Mutating an antibody Fv against a halobacterial sigma factor

The target was a sigma-70 family RNA polymerase sigma factor from Halobacteria, possibly a single domain of it. Its site comprised helices and adjoining loops, where many acidic side chains lay alongside leucines and a tryptophan.

Target sequence: MVASYDPEKHQFEDVDLAWDDQDFLERVTELIAGELSLHEAIDWVVVEEAERYTVAQWADVRDVTEDAVRSNIHAAREKLLIESE

Starting heavy and light variable domains: VH: EVQLVESGPALVKPTQTLTLTCSFSGFSLSSLDVGVSWIRQPPGKALEWLALIRSRLLSDYITYSSSLKTRLTISKDTSKSQVVLTMTNMDPVDTATYYCARGRVNRYGVVSAFDLWGRGTLVTVSS VL: QPVLTQPPSASGTPGQRVTISCSGSSSFIERNLISWYQQVPGTAPKLLIYGNSKRASGVPDRFSGSKSATSASLAISGLQSEDEADYYCAAHSLSPSPFSVFGGGTKLTVL

Modelled complex:
Amino acid sequence: MVASYDPEKHQFEDVDLAWDDQDFLERVTELIAGELSLHEAIDWVVVEEAERYTVAQWADVRDVTEDAVRSNIHAAREKLLIESE
Amino acid sequence: EVQLVESGPALVKPTQTLTLTCSFSGFSLSSLDVGVSWIRQPPGKALEWLALIRSRLLSDYITYSSSLKTRLTISKDTSKSQVVLTMTNMDPVDTATYYCARGRVNRYGVVSAFDLWGRGTLVTVSS
Amino acid sequence: QPVLTQPPSASGTPGQRVTISCSGSSSFIERNLISWYQQVPGTAPKLLIYGNSKRASGVPDRFSGSKSATSASLAISGLQSEDEADYYCAAHSLSPSPFSVFGGGTKLTVL
């Protein structure tokens, strides 16, 4: 199932979209440069930051278990909470 | 020397637009490890975060306090080492000392602290 | 908007250890970075603690920060008269959009 889509936001201007492809690309790239793995960065951004998909929905899209998605999000959160020196 | 200094009007009438400038030195907003925030404090009351601007690789990243976002605009001029905050429709409850502060941005793009503050500028909103 | 709750006041005598708490809704503290600030009346805030527990440069080691699942704490050991100030916690949210929020502040009185 695709993440829930607010038709009223679509009926407004494009400026109402929470995340476009450029925002997603820049954010994932930033996280990978910060040494998250590819799937840690993608799963974190799609589920936690953009809130585009739930864990269950995203697991279905990626054809993996929900636990695999949760594991990547947990690993991402642990890294994000570490202060860089 | 690393510092930030706020400037702007001391007195604003209700409904007017406030424009504040943060002039800083000793660091650059083209760096990915810093950002600038505005934070205000009504007399005798708590600190309230207003906005953040920081650089990303291709574009700036801007966030606002959710309760005030329709009234706020933040921008930067990296060549002048300045950040500007605009706040529309001022009201007497907006009377506060306004601070700009440097935010430390970690390698994941997360602000972790405001490690340097300007001395603040008092803005009074009154007829 | 998230709320960080601090006691409005705290007090101690010189040499004592004082703890100031900062609490939020379920898991909010656990999921976000916490920083602490000292504000001497009439001055700008000064960073004391960042990244939950790391001291800023120049901050005496009698200041320490800690975090549990539901609250963050600033501890001041060996209390001194110059520690009399207002103290603020702040949380720096990671999602859905980065923002910061301050606690209501704690006025520390040194008796």

Residues were numbered sequentially along each chain. All structures, and all gains, losses and neutral effects, were computational estimates rather than measurements. Each trial was made on, and compared with, the template, meaning the best design up to that point.

Trial 1. With heavy-chain arginine 104 changed to leucine in CDR-H3, the predicted hold on the target was essentially unchanged. Neither side chain made a lasting target contact, which probably explained why the charge was dispensable. The template was retained.

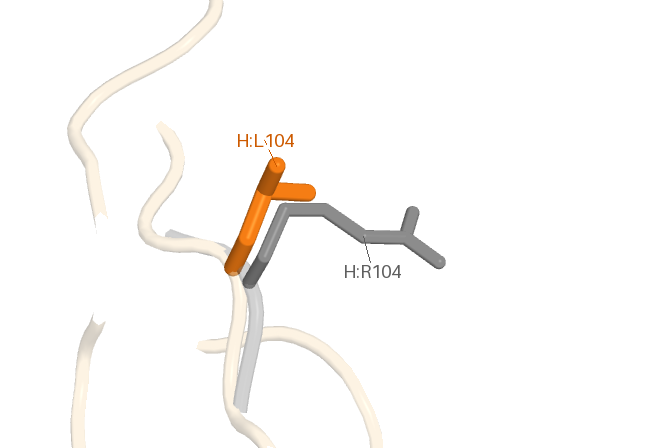
Heavy-chain arginine 104 to leucine, with the old side chain gray and the new one orange; target residues, blue in these close-ups, were too distant to draw. Dashes in these pictures mark polar contacts in a single prediction; only those that persist from model to model count as bonds in the text.

Trial 2. A binder carrying heavy-chain leucine 58 to serine (CDR-H2), heavy-chain tyrosine 108 to phenylalanine (CDR-H3) and light-chain arginine 31 to lysine (CDR-L1) roughly matched the template in predicted binding. Ser58 kept a backbone hydrogen bond to target Glu26 and exchanged packing for further hydrogen bonding. Phe108 still lay against target Leu31, Gly34, Leu36, Lys79 and Leu80, but lacked the hydroxyl that had bonded to the Gly34 backbone. Lys31, like arginine, rested on target Arg77 despite their shared charge. None was kept.

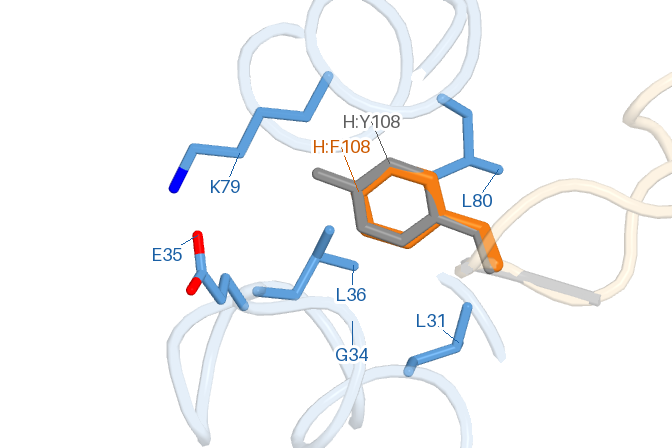
Heavy-chain tyrosine 108 to phenylalanine, with target Leu31, Gly34, Leu36, Lys79 and Leu80.

Trial 3. The predicted effect of heavy-chain asparagine 106 to tyrosine and glycine 109 to tryptophan (CDR-H3), with light-chain leucine 94 to methionine (CDR-L3), was strongly unfavorable. No reliable complex was modelled. Asn106 had grazed target Leu80, Ile82 and Ser84, and Gly109 target Arg27 and Glu30, so large rings may have lacked room. Leu94 had rested against target Trp44 and Leu81.

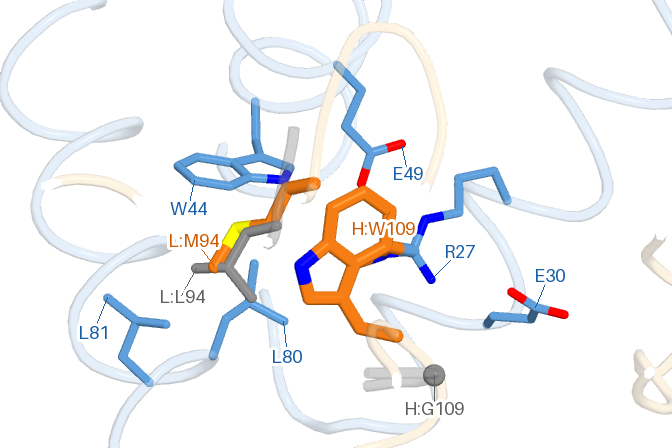
Light-chain leucine 94 to methionine and heavy-chain glycine 109 to tryptophan, with target Arg27, Glu30, Trp44 and Leu81.

Trial 4. Upon mutation of heavy-chain tyrosine 108 to tryptophan and valine 110 to isoleucine (CDR-H3), and light-chain leucine 94 to lysine, the complex was predicted to form far less readily. Its arrangement was uncertain. Tryptophan may have overfilled the tyrosine's place, and lysine brought charge to the nonpolar contact with target Trp44 and Leu81. Val110 had only brushed target Arg27 and Leu80.

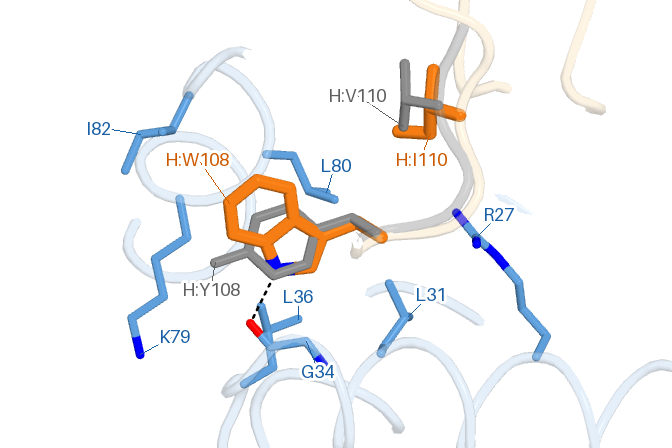
Heavy-chain tyrosine 108 to tryptophan and valine 110 to isoleucine, with target Arg27, Leu31, Gly34 and Leu80.

Trial 5. Following mutation of heavy-chain leucine 58 to serine, tyrosine 108 to phenylalanine and alanine 113 to tyrosine (CDR-H3), the binder was expected to bind more tightly and became the template. Ser58 and Phe108 behaved as in trial 2, while Tyr113 just reached target Glu83, which alanine had not. Heavy-chain Leu57 gained a backbone hydrogen bond to target Glu26, and heavy-chain Arg56 lost its salt bridge there. Tyr113 was a plausible contributor, but trial 2 had also altered light-chain Arg31, so the comparison did not isolate it.

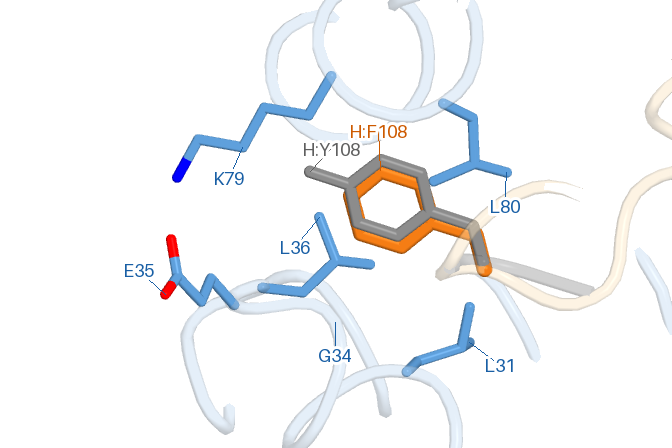
Heavy-chain tyrosine 108 to phenylalanine, with target Leu31, Gly34, Leu36, Lys79 and Leu80.

Trial 6. In the variant with heavy-chain arginine 54 to alanine and serine 59 to glutamate (CDR-H2), plus light-chain leucine 94 to valine, the predicted hold was much weaker. The binder could not be placed reliably. Arg54, though near target Arg27, had formed a salt bridge with target Glu30 that alanine could not make. Glutamate probably repelled target Glu26, which Ser59 had hydrogen-bonded, and valine offered less reach toward target Trp44, Leu80 and Leu81.

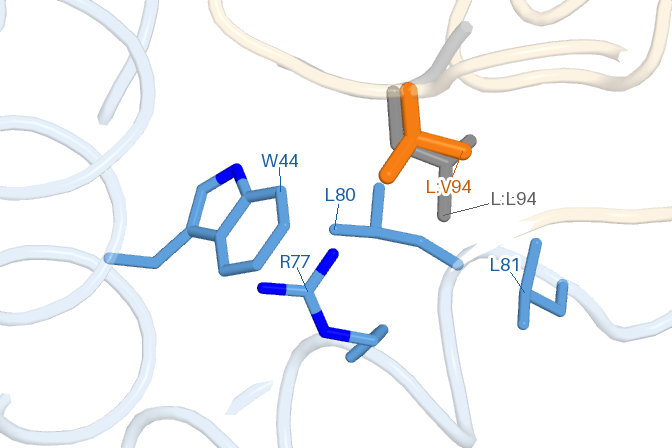
Light-chain leucine 94 to valine, with target Trp44, Leu80 and Leu81.

Trial 7. A binder carrying light-chain asparagine 32 to isoleucine (CDR-L1), leucine 94 to tyrosine and serine 95 to arginine (CDR-L3) underperformed the template in predicted binding. Position 32 still only skimmed target Leu81, and Tyr94 lost contact with that residue. Arg95 gave up serine's packing against target Trp44 and its hydrogen bond to target Glu48, forming salt bridges with target Glu48 and Glu51. Heavy-chain Arg107 also paired with target Glu35. The added ion pairs apparently did not repay the lost packing.

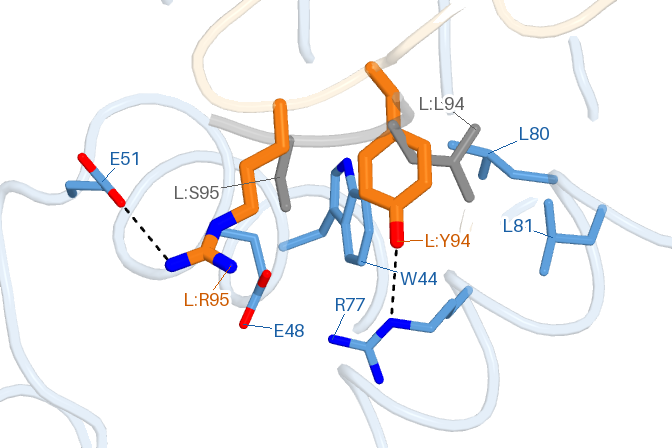
Light-chain leucine 94 to tyrosine and serine 95 to arginine, with target Trp44, Glu48, Glu51 and Leu81.

Trial 8. The computed effect of heavy-chain phenylalanine 108 to isoleucine, with light-chain tyrosine 50 to arginine (framework) and proline 96 to glutamate (CDR-L3), was unfavorable. Ile108 touched target Glu83 but no longer covered target Leu31, Leu36 or Lys79. Glu96 left target Glu51 for a probably repulsive approach to target Glu49. Arg50 kept only the tyrosine's faint contact with target Glu85. Heavy-chain Arg107 lost target Gly34, while heavy-chain Val110 gained target Ser84.

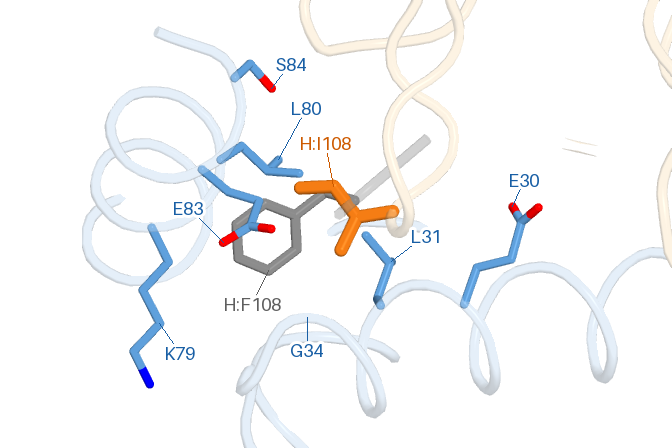
Heavy-chain phenylalanine 108 to isoleucine, with target Leu31, Gly34, Lys79, Leu80 and Glu83.

Trial 9. Upon mutation of heavy-chain leucine 57 to phenylalanine (CDR-H2), phenylalanine 108 to valine and glycine 109 to valine, the complex was predicted to form much less readily. No dependable structure emerged. Val108 was probably too small to replace the ring, and branching at 109 may have crowded target Arg27 and Glu30. Leu57 had bonded to target Glu26 through its backbone, leaving its side chain's role unclear.

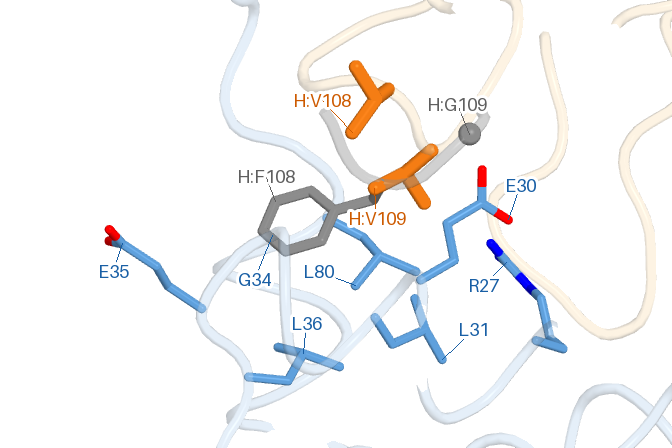
Heavy-chain phenylalanine 108 to valine and glycine 109 to valine, laid onto the template's pose, with target Arg27, Glu30, Leu31 and Leu80.

Trial 10. Following mutation of heavy-chain serine 58 to asparagine and arginine 107 to serine (CDR-H3), and light-chain serine 95 to arginine, the binder was expected to bind far less tightly. Its position was unresolved. The mutations replaced the hydrogen-bonding partners of target Glu26, Gly34 and Glu48, respectively. Arg95 had permitted a modelled complex in trial 7, which cast suspicion on the heavy-chain changes without proving them responsible.

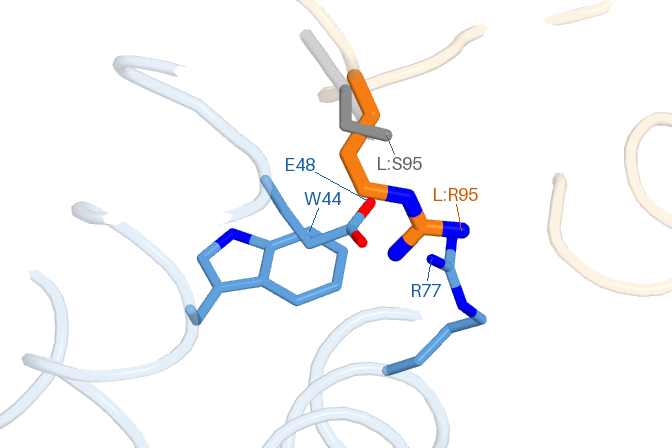
Light-chain serine 95 to arginine, laid onto the template's pose, with target Trp44, Glu48 and Arg77.

Trial 11. In the variant with heavy-chain phenylalanine 108 to tyrosine, light-chain alanine 56 to proline (CDR-L2) and light-chain proline 98 to tryptophan (CDR-L3), the predicted hold was stronger. Tyr108 kept the ring's packing and restored the hydrogen bond to the target Gly34 backbone, while heavy-chain Arg107 gained a salt bridge with target Glu35. Neither light-chain position made steady target contact before or after, though either might have shaped its loop. All three entered the template, their separate contributions unknown.

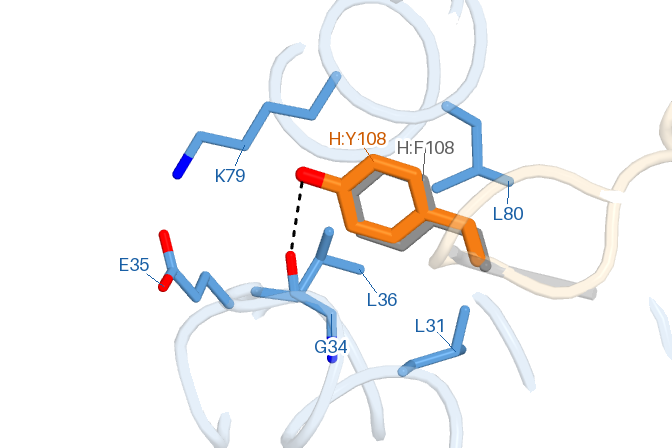
Heavy-chain phenylalanine 108 to tyrosine, with target Leu31, Gly34, Glu35, Leu36 and Leu80.

Trial 12. A binder carrying heavy-chain arginine 107 to methionine, with light-chain arginine 31 to asparagine and leucine 94 to glutamate, fell far below the template in predicted binding. Modelling gave no trustworthy complex. Methionine could not reproduce arginine's polar bonds to target Gly34 and Glu35. Asparagine shortened the side chain that had leaned on target Arg77, and glutamate was poorly suited to target Trp44 and Leu81.

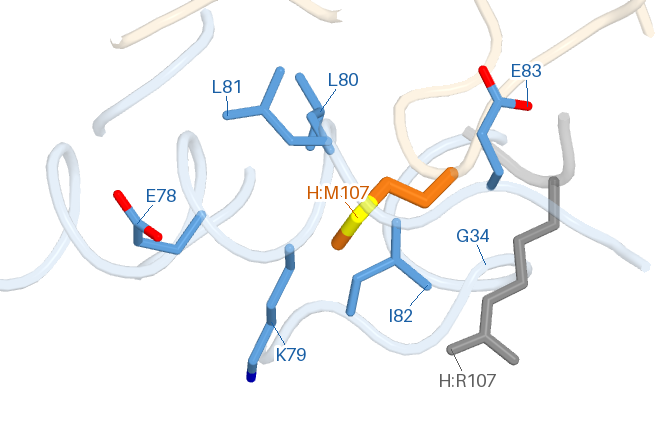
Heavy-chain arginine 107 to methionine, laid onto the template's pose, with target Gly34, Lys79 and Leu80.

Trial 13. The predicted effect of heavy-chain arginine 54 to histidine and tyrosine 113 to glycine, with light-chain serine 95 to methionine, was severely unfavorable. The docking geometry was uncertain. Histidine, shorter and mostly neutral, probably could not sustain the salt bridge to target Glu30. Glycine removed the ring now lying against target Glu83, and methionine lacked serine's hydroxyl for target Glu48.

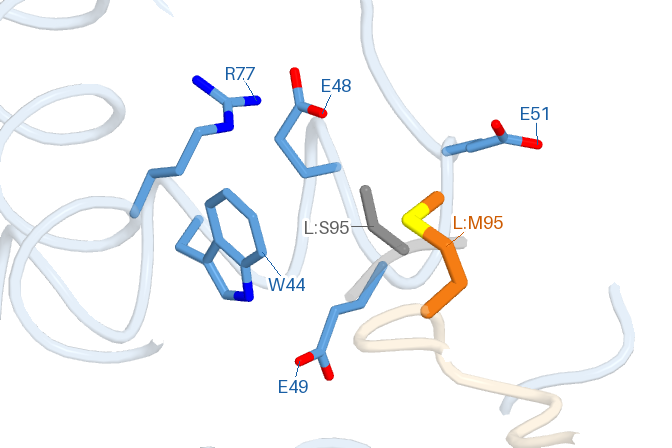
Light-chain serine 95 to methionine, with target Trp44, Glu48 and Glu51.

Trial 14. Upon mutation of heavy-chain tyrosine 113 to arginine, and light-chain glutamate 30 to leucine and leucine 33 to histidine (CDR-L1), the complex was predicted to form far less readily. No convincing orientation was found. Tyr113 had lain against target Glu83, and Leu33 against target Leu81 and Glu83, so more polar replacements may have spoiled this packing. Glu30 had made no consistent target contact.

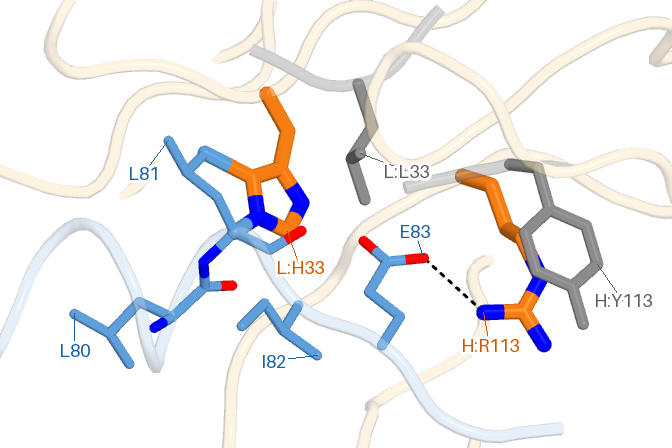
Light-chain leucine 33 to histidine and heavy-chain tyrosine 113 to arginine, with target Leu81 and Glu83.

Trial 15. Following mutation of heavy-chain asparagine 106 to tyrosine alone, the binder was expected to bind much less tightly. It could not be positioned with confidence. In this template, Asn106 hydrogen-bonded to the backbone of target Leu80 and Ile82, a fit that a bulky ring probably could not copy. The same mutation may therefore have contributed in trial 3.

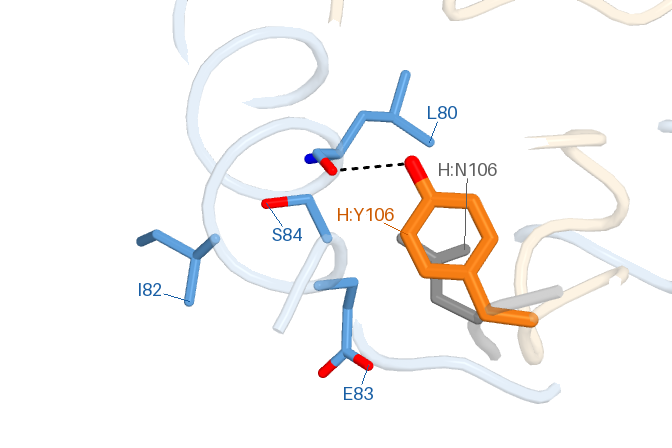
Heavy-chain asparagine 106 to tyrosine, with target Leu80, Ile82, Glu83 and Ser84.

Trial 16. In the light-chain leucine 94 to serine variant, the predicted hold was weaker. Serine traded packing against target Trp44 and Leu81 for a hydrogen bond to target Glu49. Light-chain Ser95 gained a bond to the target Glu48 backbone but left Trp44, light-chain Arg31 left target Arg77, and heavy-chain Val110 left target Leu80. The leucine thus appeared to seat its neighbors as well as itself.

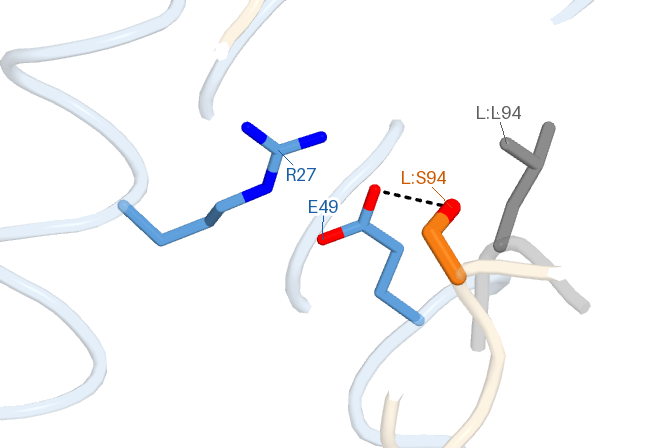
Light-chain leucine 94 to serine, with the old binder laid onto the new pose, beside target Arg27 and Glu49.

Trial 17. A binder carrying light-chain serine 100 to phenylalanine (CDR-L3) outperformed the template in predicted binding and replaced it. Neither residue touched the target steadily, and light-chain Pro96 lost a contact with target Glu49. The contacts did not explain the gain, although the ring might have steadied the loop from within the antibody.

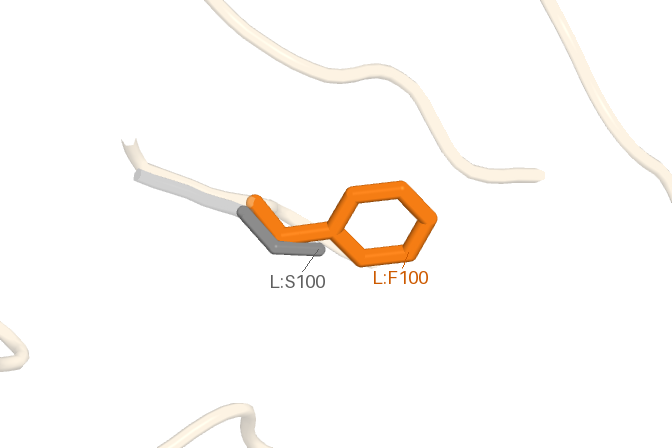
Light-chain serine 100 to phenylalanine, with no target residue close enough to draw.

Trial 18. The computed effect of heavy-chain arginine 107 to leucine, with light-chain asparagine 32 to isoleucine and leucine 33 to serine, was strongly unfavorable. No reliable complex was obtained. Leu107 could form neither the hydrogen bond to target Gly34 nor the salt bridge to target Glu35, and Ser33 offered little surface to target Leu81 and Glu83. Asn32 had only grazed Leu81.

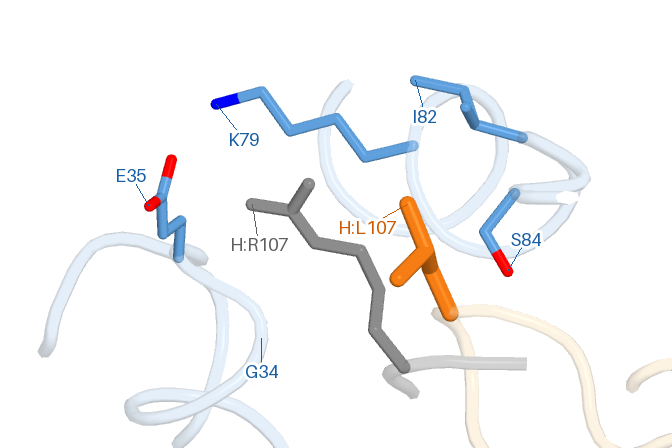
Heavy-chain arginine 107 to leucine, laid onto the template's pose, with target Gly34, Glu35 and Lys79.

The best design came from trial 17. It differed from the start by heavy-chain Ser58 and Tyr113 and light-chain Pro56, Trp98 and Phe100. Its predicted binding was far better than that of the starting design, although its modelled interface was only moderately certain.

Final sequences: VH: EVQLVESGPALVKPTQTLTLTCSFSGFSLSSLDVGVSWIRQPPGKALEWLALIRSRLSSDYITYSSSLKTRLTISKDTSKSQVVLTMTNMDPVDTATYYCARGRVNRYGVVSYFDLWGRGTLVTVSS VL: QPVLTQPPSASGTPGQRVTISCSGSSSFIERNLISWYQQVPGTAPKLLIYGNSKRPSGVPDRFSGSKSATSASLAISGLQSEDEADYYCAAHSLSPSWFFVFGGGTKLTVL

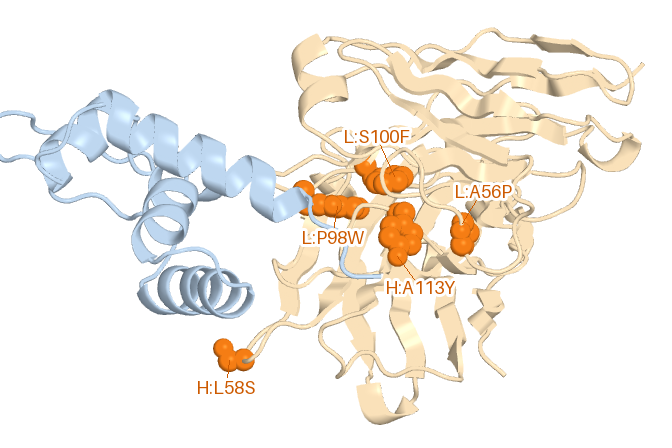
The whole final complex, with the target pale blue, the binder pale orange and side chains differing from the start as orange spheres.

The predictions favored a tyrosine or phenylalanine at heavy-chain 108, spanning target Leu31, Gly34, Leu36, Lys79 and Leu80, and a leucine at light-chain 94 against target Trp44 and Leu81. They favored the compact amide of heavy-chain Asn106 beside the backbone of target Leu80 and Ile82. Single mutations supported Asn106, Leu94 and the indirectly acting light-chain Phe100; the other preferences rested on combined changes.

Around this core, the models favored heavy-chain Arg54 and Arg107 opposite target Glu30 and Glu35, and small hydroxyls at heavy-chain 58 and 59 for target Glu26 and at light-chain 95 for target Glu48. Light-chain Leu33 and heavy-chain Tyr113 supplied packing around target Leu81 and Glu83. The predictions argued against bulk at heavy-chain 106 or 109, acidic residues facing the target's glutamates, and trading nonpolar packing for extra hydrogen bonds or salt bridges.